User: The target is a coenzyme Q-binding protein COQ10 START domain-containing protein from Actinomycetota. The site is mostly β-sheet, with small nonpolar side chains lying among charged ones. How can a helical minibinder cover the former while satisfying the latter?

Target sequence: MGAAAHYIEVDAPPQACYDWWRSLRKLPQIMSDVKSVEPKDGADHRTVWTVSGPAGTSLTWEADIVEDAAPQKIAWATVDSADPDVKNAGVVRFDDKGNGRTGVEISLTYDPPAGKLGEAVASLFADPQKKVERAAYEFKTVIEAR

Starting binder: SEIEEIFKVLKLVTDRTDGLTDDEKQRVKDQFDEIEKNLGDKKKRNKAIDEAEAYLKSFKSPDVKELKAMSKIYFDHLKAQ

Here is the predicted structure of the unmutated complex.
């Protein structure tokens, strides 16, 4: 199991950052292991995540938006009743720094599966702090190029 | 360690949870410390987890939902050990 958090400032206002993040569908642009995030059956609060697994397979889970306080934060968590391959939860926060700038904080917790599947995906969850730092930097690149 | 980093992140999220007062934030962080202190004692660990979950569940504010969700993943993992 693991957790990571990272803070970065971006040259974009909080509303632009929030609008980019809100659907979660753009996360593959900043997280290379995420193949897709799509609304479940057109719902606006539940998504299906597909993430790279071992040997060309995929890991999947459903997540709900558990908190939406526009434009300051978005939080999500896996739906336990849908038997997620990986239990996870996260929050992204958008602190207004003035002058069209935002402080973006990404915080994640996760618990990969036990047993042989957990062993097979261990590299996906190695060094979570570096992965969150990279995602934050990629987000900065994307949002500042908007 | 991984466990120390997890509690560091949960305390950071606690400090950013607007639905809690400063005293309530401190109490949640003390509960995380009590769990960490007792990781080697399954009964004391699970009791400390149950107390923390009950305390977090007592808050009505929707702003506490992210902290509940993030900590639940960790609490469920530890209790399965």
């Amino acid at each position: 199991m693991g957790a990571a958090a990272h803070y970065i400032e971006v040259d974009a206002p909080p509303q632009a950052c929030y609008d980019w993040w809100r659907s979660l569908r753009k996360l593959p642009q900043i997280m290379s292991d995420v193949k897709s995030v799509e609304p479940k059956d057109g719902a606006d609060h539940r998504t299906v995540w597909t993430v790279s697994g071992p040997a060309g397979t995929s890991l999947t889970w459903e997540a709900d938006i558990v908190e939406d306080a526009a434009p300051q934060k978005i939080a999500w968590a896996t739906v336990d009743s849908a038997d997620p391959d990986v239990k996870n939860a996260g929050v992204v926060r958008f602190d207004d720094k003035g002058n069209g700038r935002t402080g973006v904080e990404i915080s994640l917790t996760y618990d990969p599966p036990a047993g042989k599947l957990g062993e097979a995906v261990a590299s996906l969850f190695a060094d979570p702090q570096k992965k969150v730092e990279r995602a934050a930097y990629e987000f900065k690149t994307v949002i500042e190029a908007r | 360690s991984e466990i120390e980093e997890i509690f560091k992140v949960l305390k950071l999220v606690t400090d950013r949870t607007d639905g809690l007062t400063d005293d309530e934030k401190q109490r949640v962080k003390d509960q995380f410390d009590e769990i960490e202190k007792n990781l080697g004692d399954k009964k004391k660990r699970n009791k400390a987890i149950d107390e923390a979950e009950a305390y977090l569940k007592s808050f009505k504010s929707p702003d506490v939902k992210e902290l509940k969700a993030m900590s639940k993943i960790y609490f469920d993992h530890l209790k399965a050990q």

Expert: The 81-residue starting binder uses two helices. On helix 1, I6 and V9 lie against the target's N-terminal residues, while R16 pairs with target D95 and E105. On helix 4, M70 and I73 rest on the sheet, flanked by charged residues. All structures and outcomes here are a model's predictions, plausible but untested by experiment. Each variant is compared with the parent sequence, meaning the best design so far.

User: What do the substitutions I6V and L12V do together?

Expert: With I6V and L12V, predicted binding is essentially unchanged, and the parent sequence stays. Each removes a carbon from a helix 1 side chain. V6 still packs against target M1, G2 and A3, while V12 keeps a glancing contact with target E105 and loses one with S107. Modest trimming seems tolerated here.

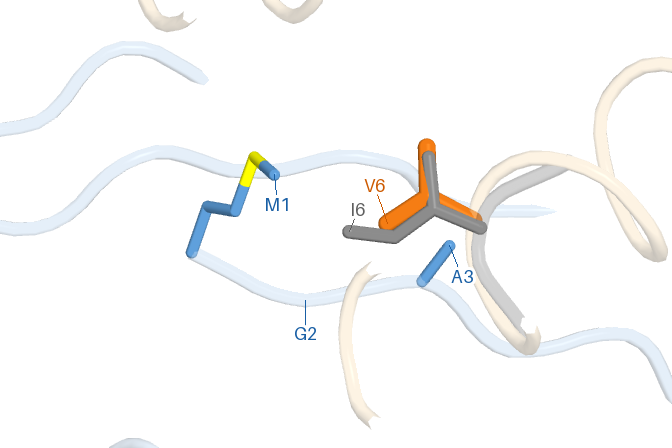
Binder substitution I6V is shown beside target M1, G2 and A3, with the old side chain gray, the new one orange and target residues blue. Only one of the repeated predictions is pictured each time, with dashes for its possible hydrogen bonds; the text follows the consensus of the predictions, so the two can differ.

User: What about E5Q with Y74L?

Expert: The E5Q, Y74L variant ranks far higher and becomes the parent sequence. On helix 1, E5 only grazes target A3, whereas the neutral amide of Q5 hydrogen-bonds to target Q129. On helix 4, leucine packs against target M1 as tyrosine does, and binder I73 now reaches M1 too. Either change could help, and this variant cannot separate them.

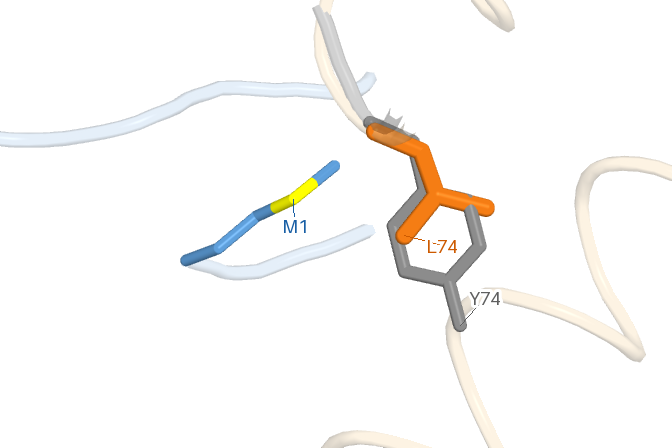
Y74L is shown beside target M1.

User: How does R16G fare?

Expert: R16G is far inferior by the score. Arginine lies along target R93 and forms salt bridges with target D95 and E105. Glycine retains only the backbone hydrogen bond to R93, and binder D63 also loses its salt bridge to target K73. Pairing with the acids apparently outweighs any repulsion between the two arginines.

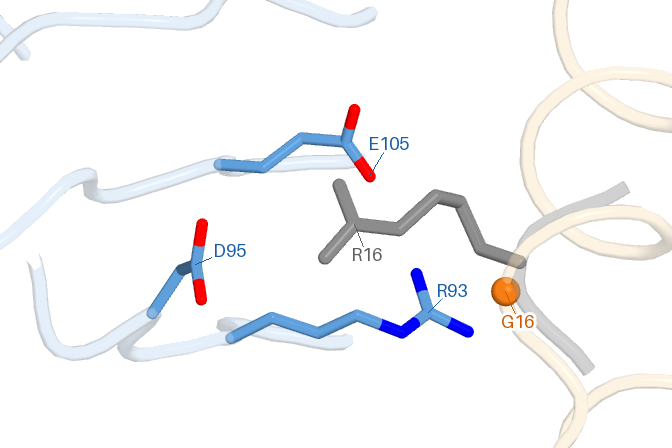
R16G is shown with target R93, D95 and E105.

User: And I6L?

Expert: I6L makes the binder much less likely to bind, by the model. Isoleucine fits against target M1, G2 and A3, but the leucine variant cannot be placed reliably. Since valine is tolerated here, the site may prefer branching at the β-carbon, next to the backbone, which leucine lacks.

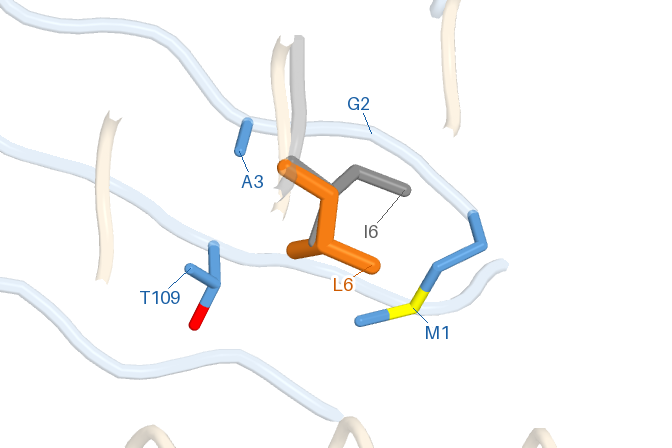
I6L is shown with target M1, G2, A3 and T109.

User: What happens with V9A?

Expert: V9A sharply reduces predicted binding. Valine, a helical turn from binder I6, covers target A3, A4 and A5, and with alanine the model finds no dependable arrangement. Target alanines project very little, so the binder probably has to supply the bulk that closes the gap.

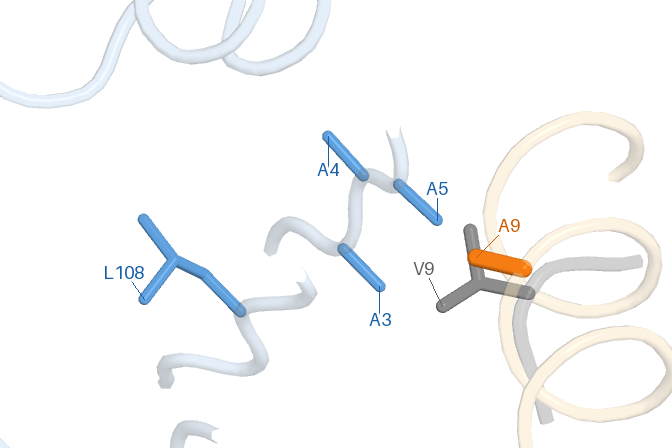
V9A is shown with target A3, A4, A5 and L108.

User: How does Q5I compare?

Expert: Q5I ranks lower. Isoleucine's side chain cannot hydrogen-bond to target Q129 and merely brushes target A3. This suggests that glutamine's polar contact is useful and accounts for some of the earlier paired gain.

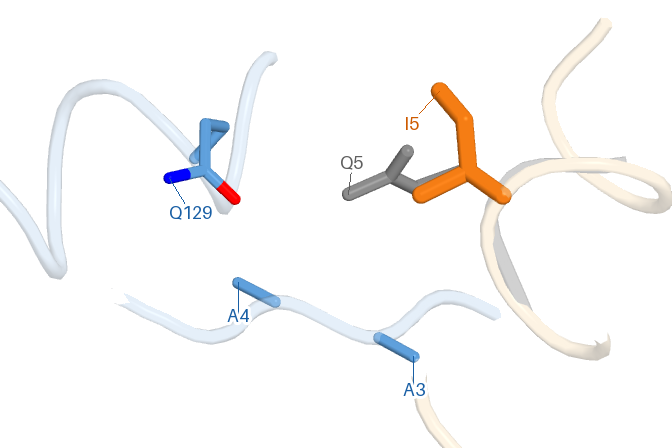
Q5I is shown with target A3, A4 and Q129.

User: What does L74T do?

Expert: L74T ranks about level with the parent sequence, which keeps leucine. Threonine still meets target M1, although binder I73 loses that contact, and binder M70 loses its packing with target G90 and its backbone hydrogen bond to T109. Position 74 does not seem to need a large hydrophobic group.

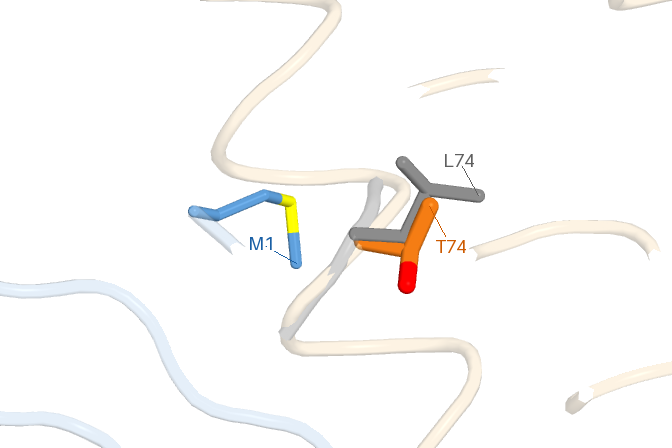
L74T is shown beside target M1.

User: And R16K?

Expert: R16K ranks far lower. Lysine preserves the positive charge, yet the model cannot settle on a bound position. Charge alone therefore seems insufficient. Arginine's longer reach and flat guanidinium group, with several hydrogen-bond donors, may be what lets it span target D95 and E105 while lying against R93.

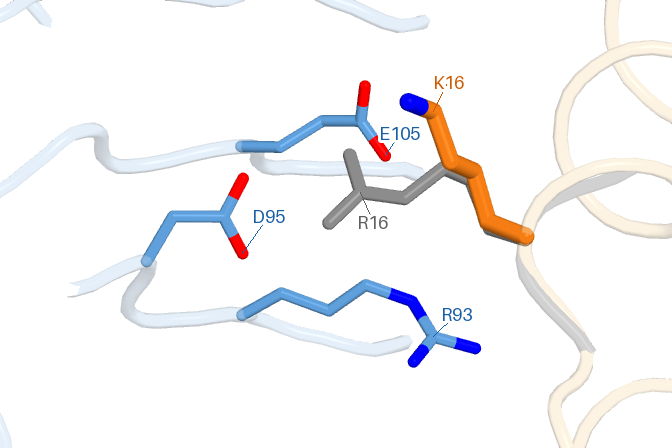
R16K is overlaid on the parent's pose, beside target R93, D95 and E105.

User: What about V9I with E66K?

Expert: Together, V9I and E66K greatly reduce predicted binding, leaving no trustworthy picture of the complex. Isoleucine adds bulk where V9 meets the target's alanines. On helix 4, E66 forms salt bridges with target K73 and R93, both of which lysine would be expected to repel. Crowding, repulsion or both could be responsible.

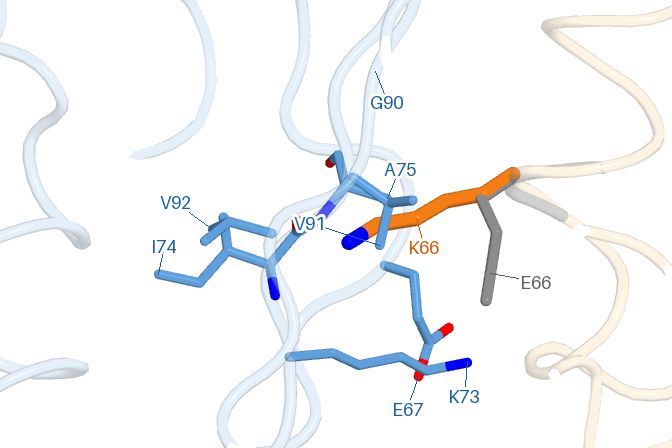
E66K is overlaid on the parent's pose, near target E67, K73, A75 and V91.

User: How do R16Y and H77R fare?

Expert: The R16Y, H77R variant is much inferior by the score. Tyrosine rests against target R93 and E105 but forms neither of arginine's salt bridges. On helix 4, R77 keeps histidine's packing with target M1 and D111, and replaces the hydrogen bond to D111 with a salt bridge. The other position 16 results make tyrosine the likelier cause, though neither substitution is isolated.

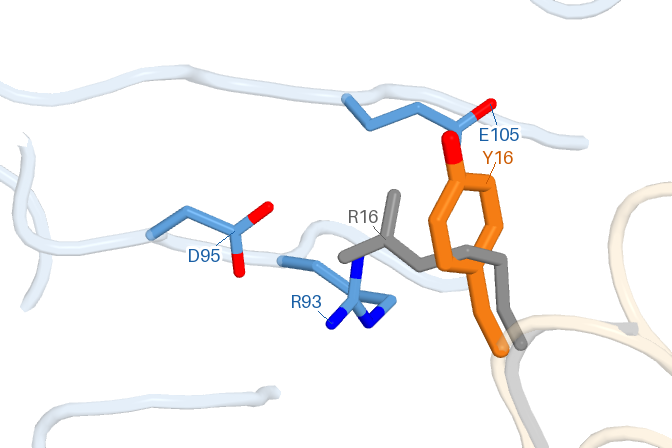
R16Y is shown with target R93, D95 and E105.

User: What happens with I73V?

Expert: I73V leaves predicted binding about the same and is not carried forward. Isoleucine contacts target M1, K87, N88, A89 and Y110, while valine contacts target N88, T109 and Y110. This part of the sheet appears to accept more than one packing arrangement.

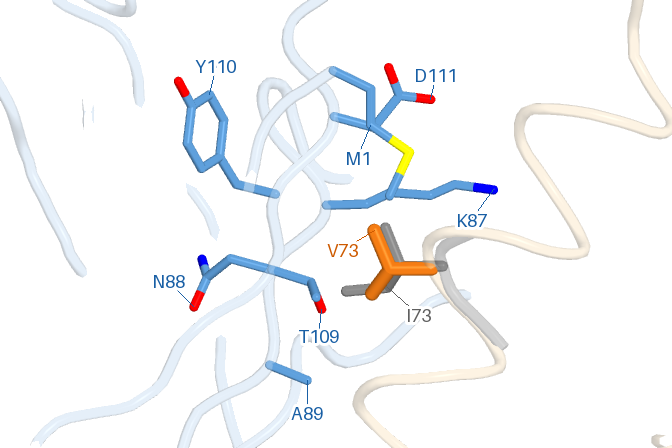
I73V is shown with target M1, K87, N88, A89, T109 and Y110.

User: And V9M with I73Q?

Expert: With V9M and I73Q, the model finds binding much less likely. Methionine puts a long side chain where valine meets target A3 through A5, and glutamine puts an amide where isoleucine meets target K87 through A89. The variant's placement is too uncertain for contacts to show which matters.

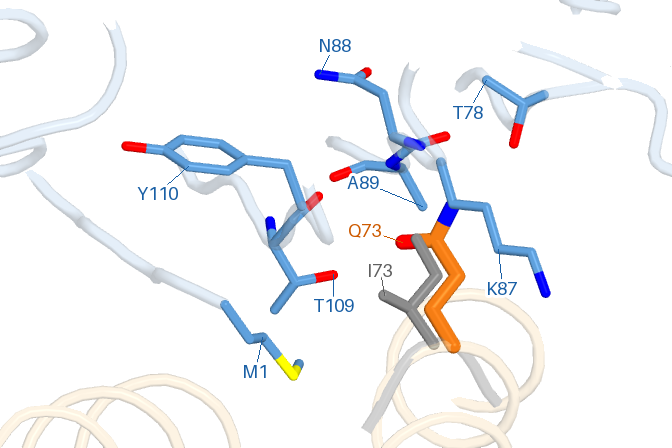
I73Q is overlaid on the parent's pose, near target M1, K87, N88 and A89.

User: What does A69E do?

Expert: A69E ranks far below the parent sequence. This helix 4 alanine lightly touches target A77 and A89. Glutamate packs against A77 without gaining a charged partner, while binder D63 loses its salt bridge to target K73 and binder M70 loses contact with target G90. A bulky carboxylate probably sheds water here without compensation and disturbs its neighbors.

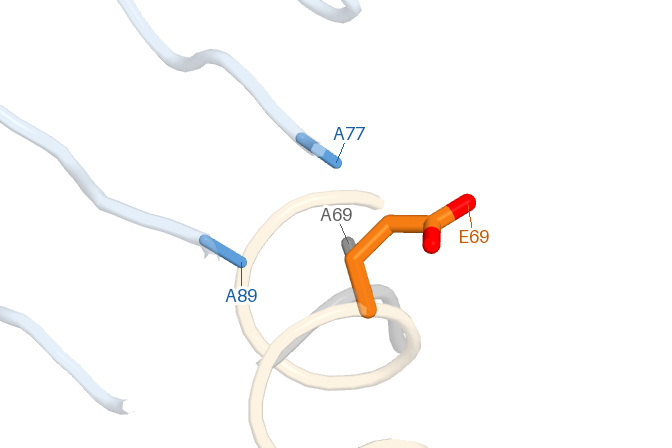
A69E is shown with target A77 and A89.

User: What about T17Y with M70H?

Expert: T17Y with M70H strongly reduces predicted binding. Binder position 17, in a loop, only skims target R93 with either residue. M70 stretches across target A89, G90 and S107 through T109. Histidine keeps some of that packing, touches target V91 and hydrogen-bonds to T109, but the binder shifts. Its Q5, V9 and I73 lose their respective contacts with target Q129, A5 and M1. A rigid polar ring may fit less well than flexible methionine, although T17Y could contribute.

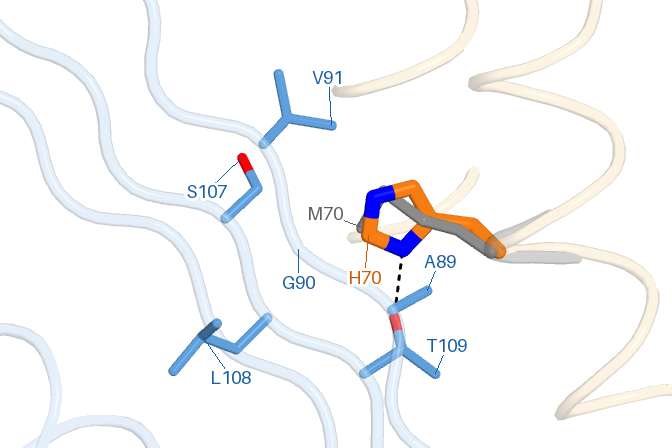
M70H is shown with target A89, G90, V91, S107, L108 and T109.

User: How does P62K compare?

Expert: P62K is superior by the score and joins the parent sequence. Proline makes only a faint contact with target E67, and lysine has no consistent partner, so contacts do not explain the gain. Lysine might alter the backbone early in helix 4, or offer favorable charge near E67.

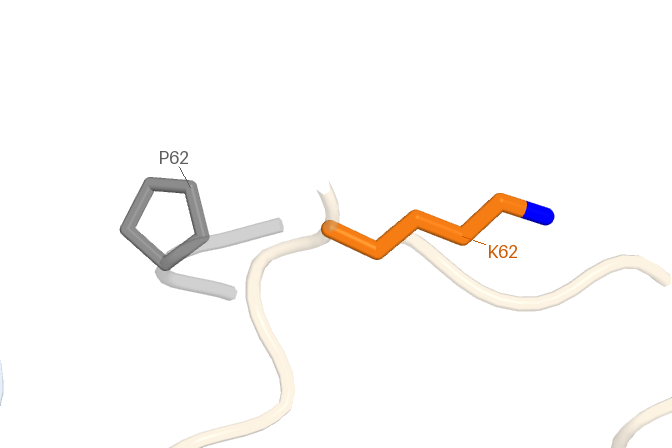
P62K is shown with the old binder overlaid on the new pose and no target residue close enough to draw.

User: And E66V?

Expert: E66V improves predicted binding and is carried forward alongside P62K. Glutamate forms salt bridges with target K73 and R93, but also sits near the negative charge of target E67. Valine gives up those bridges, packs against target E67, A75 and V91, and makes a backbone hydrogen bond to E67. Binder K65 also gains a backbone hydrogen bond to E67, and binder D76 pairs with target K87, although binder M70 loses its hydrogen bond to target T109. Nonpolar packing and reduced repulsion plausibly outweigh the lost salt bridges.

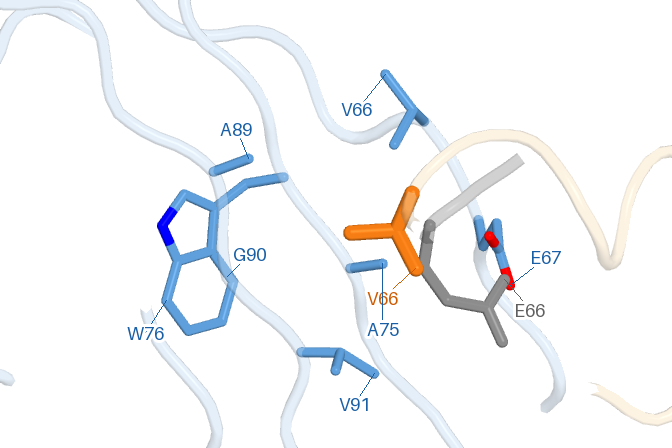
Binder substitution E66V is shown with the target's V66, E67, A75 and V91.

User: What does I73Q do alone?

Expert: I73Q leaves the ranking about unchanged, so isoleucine stays. Glutamine still packs against target M1, K87 and N88, and trades contact with A89 for hydrogen bonds to the N88 backbone and T109. Binder M70 loses contact with target S107. This tolerance points to V9M as the likelier problem in the earlier pair, though the parent sequence differs.

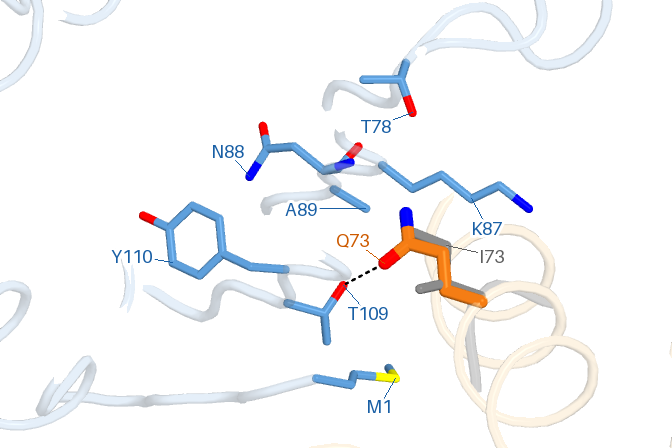
I73Q is shown with target M1, K87, N88, A89 and T109.

User: Which design ranks highest overall?

Expert: The design carrying E5Q, P62K, E66V and Y74L, which ranks far above the start.

Final binder: SEIEQIFKVLKLVTDRTDGLTDDEKQRVKDQFDEIEKNLGDKKKRNKAIDEAEAYLKSFKSKDVKVLKAMSKILFDHLKAQ

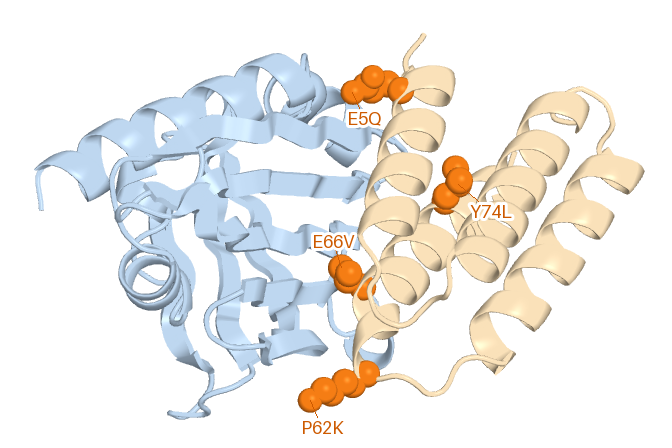
The final complex is shown with the target pale blue, the binder pale orange and side chains that differ from the start as orange spheres.

User: What does this target want from a binder?

Expert: On helix 1, the predictions favor β-branched side chains against the target's N-terminal strand: isoleucine or valine at 6, and valine at 9. They also favor glutamine at 5 to reach target Q129, and arginine at 16 to bridge target D95 and E105.

On helix 4, they favor lysine over proline at 62 and a nonpolar face against the sheet: valine at 66, alanine at 69 and probably methionine at 70. Positions 73 and 74 contact the target but accept certain smaller or polar residues.

The predictions argue against leucine at 6, alanine at 9, glycine or lysine at 16, and glutamate at 69. At positions 6 and 16 especially, keeping hydrophobicity or charge appears insufficient unless the shape also fits.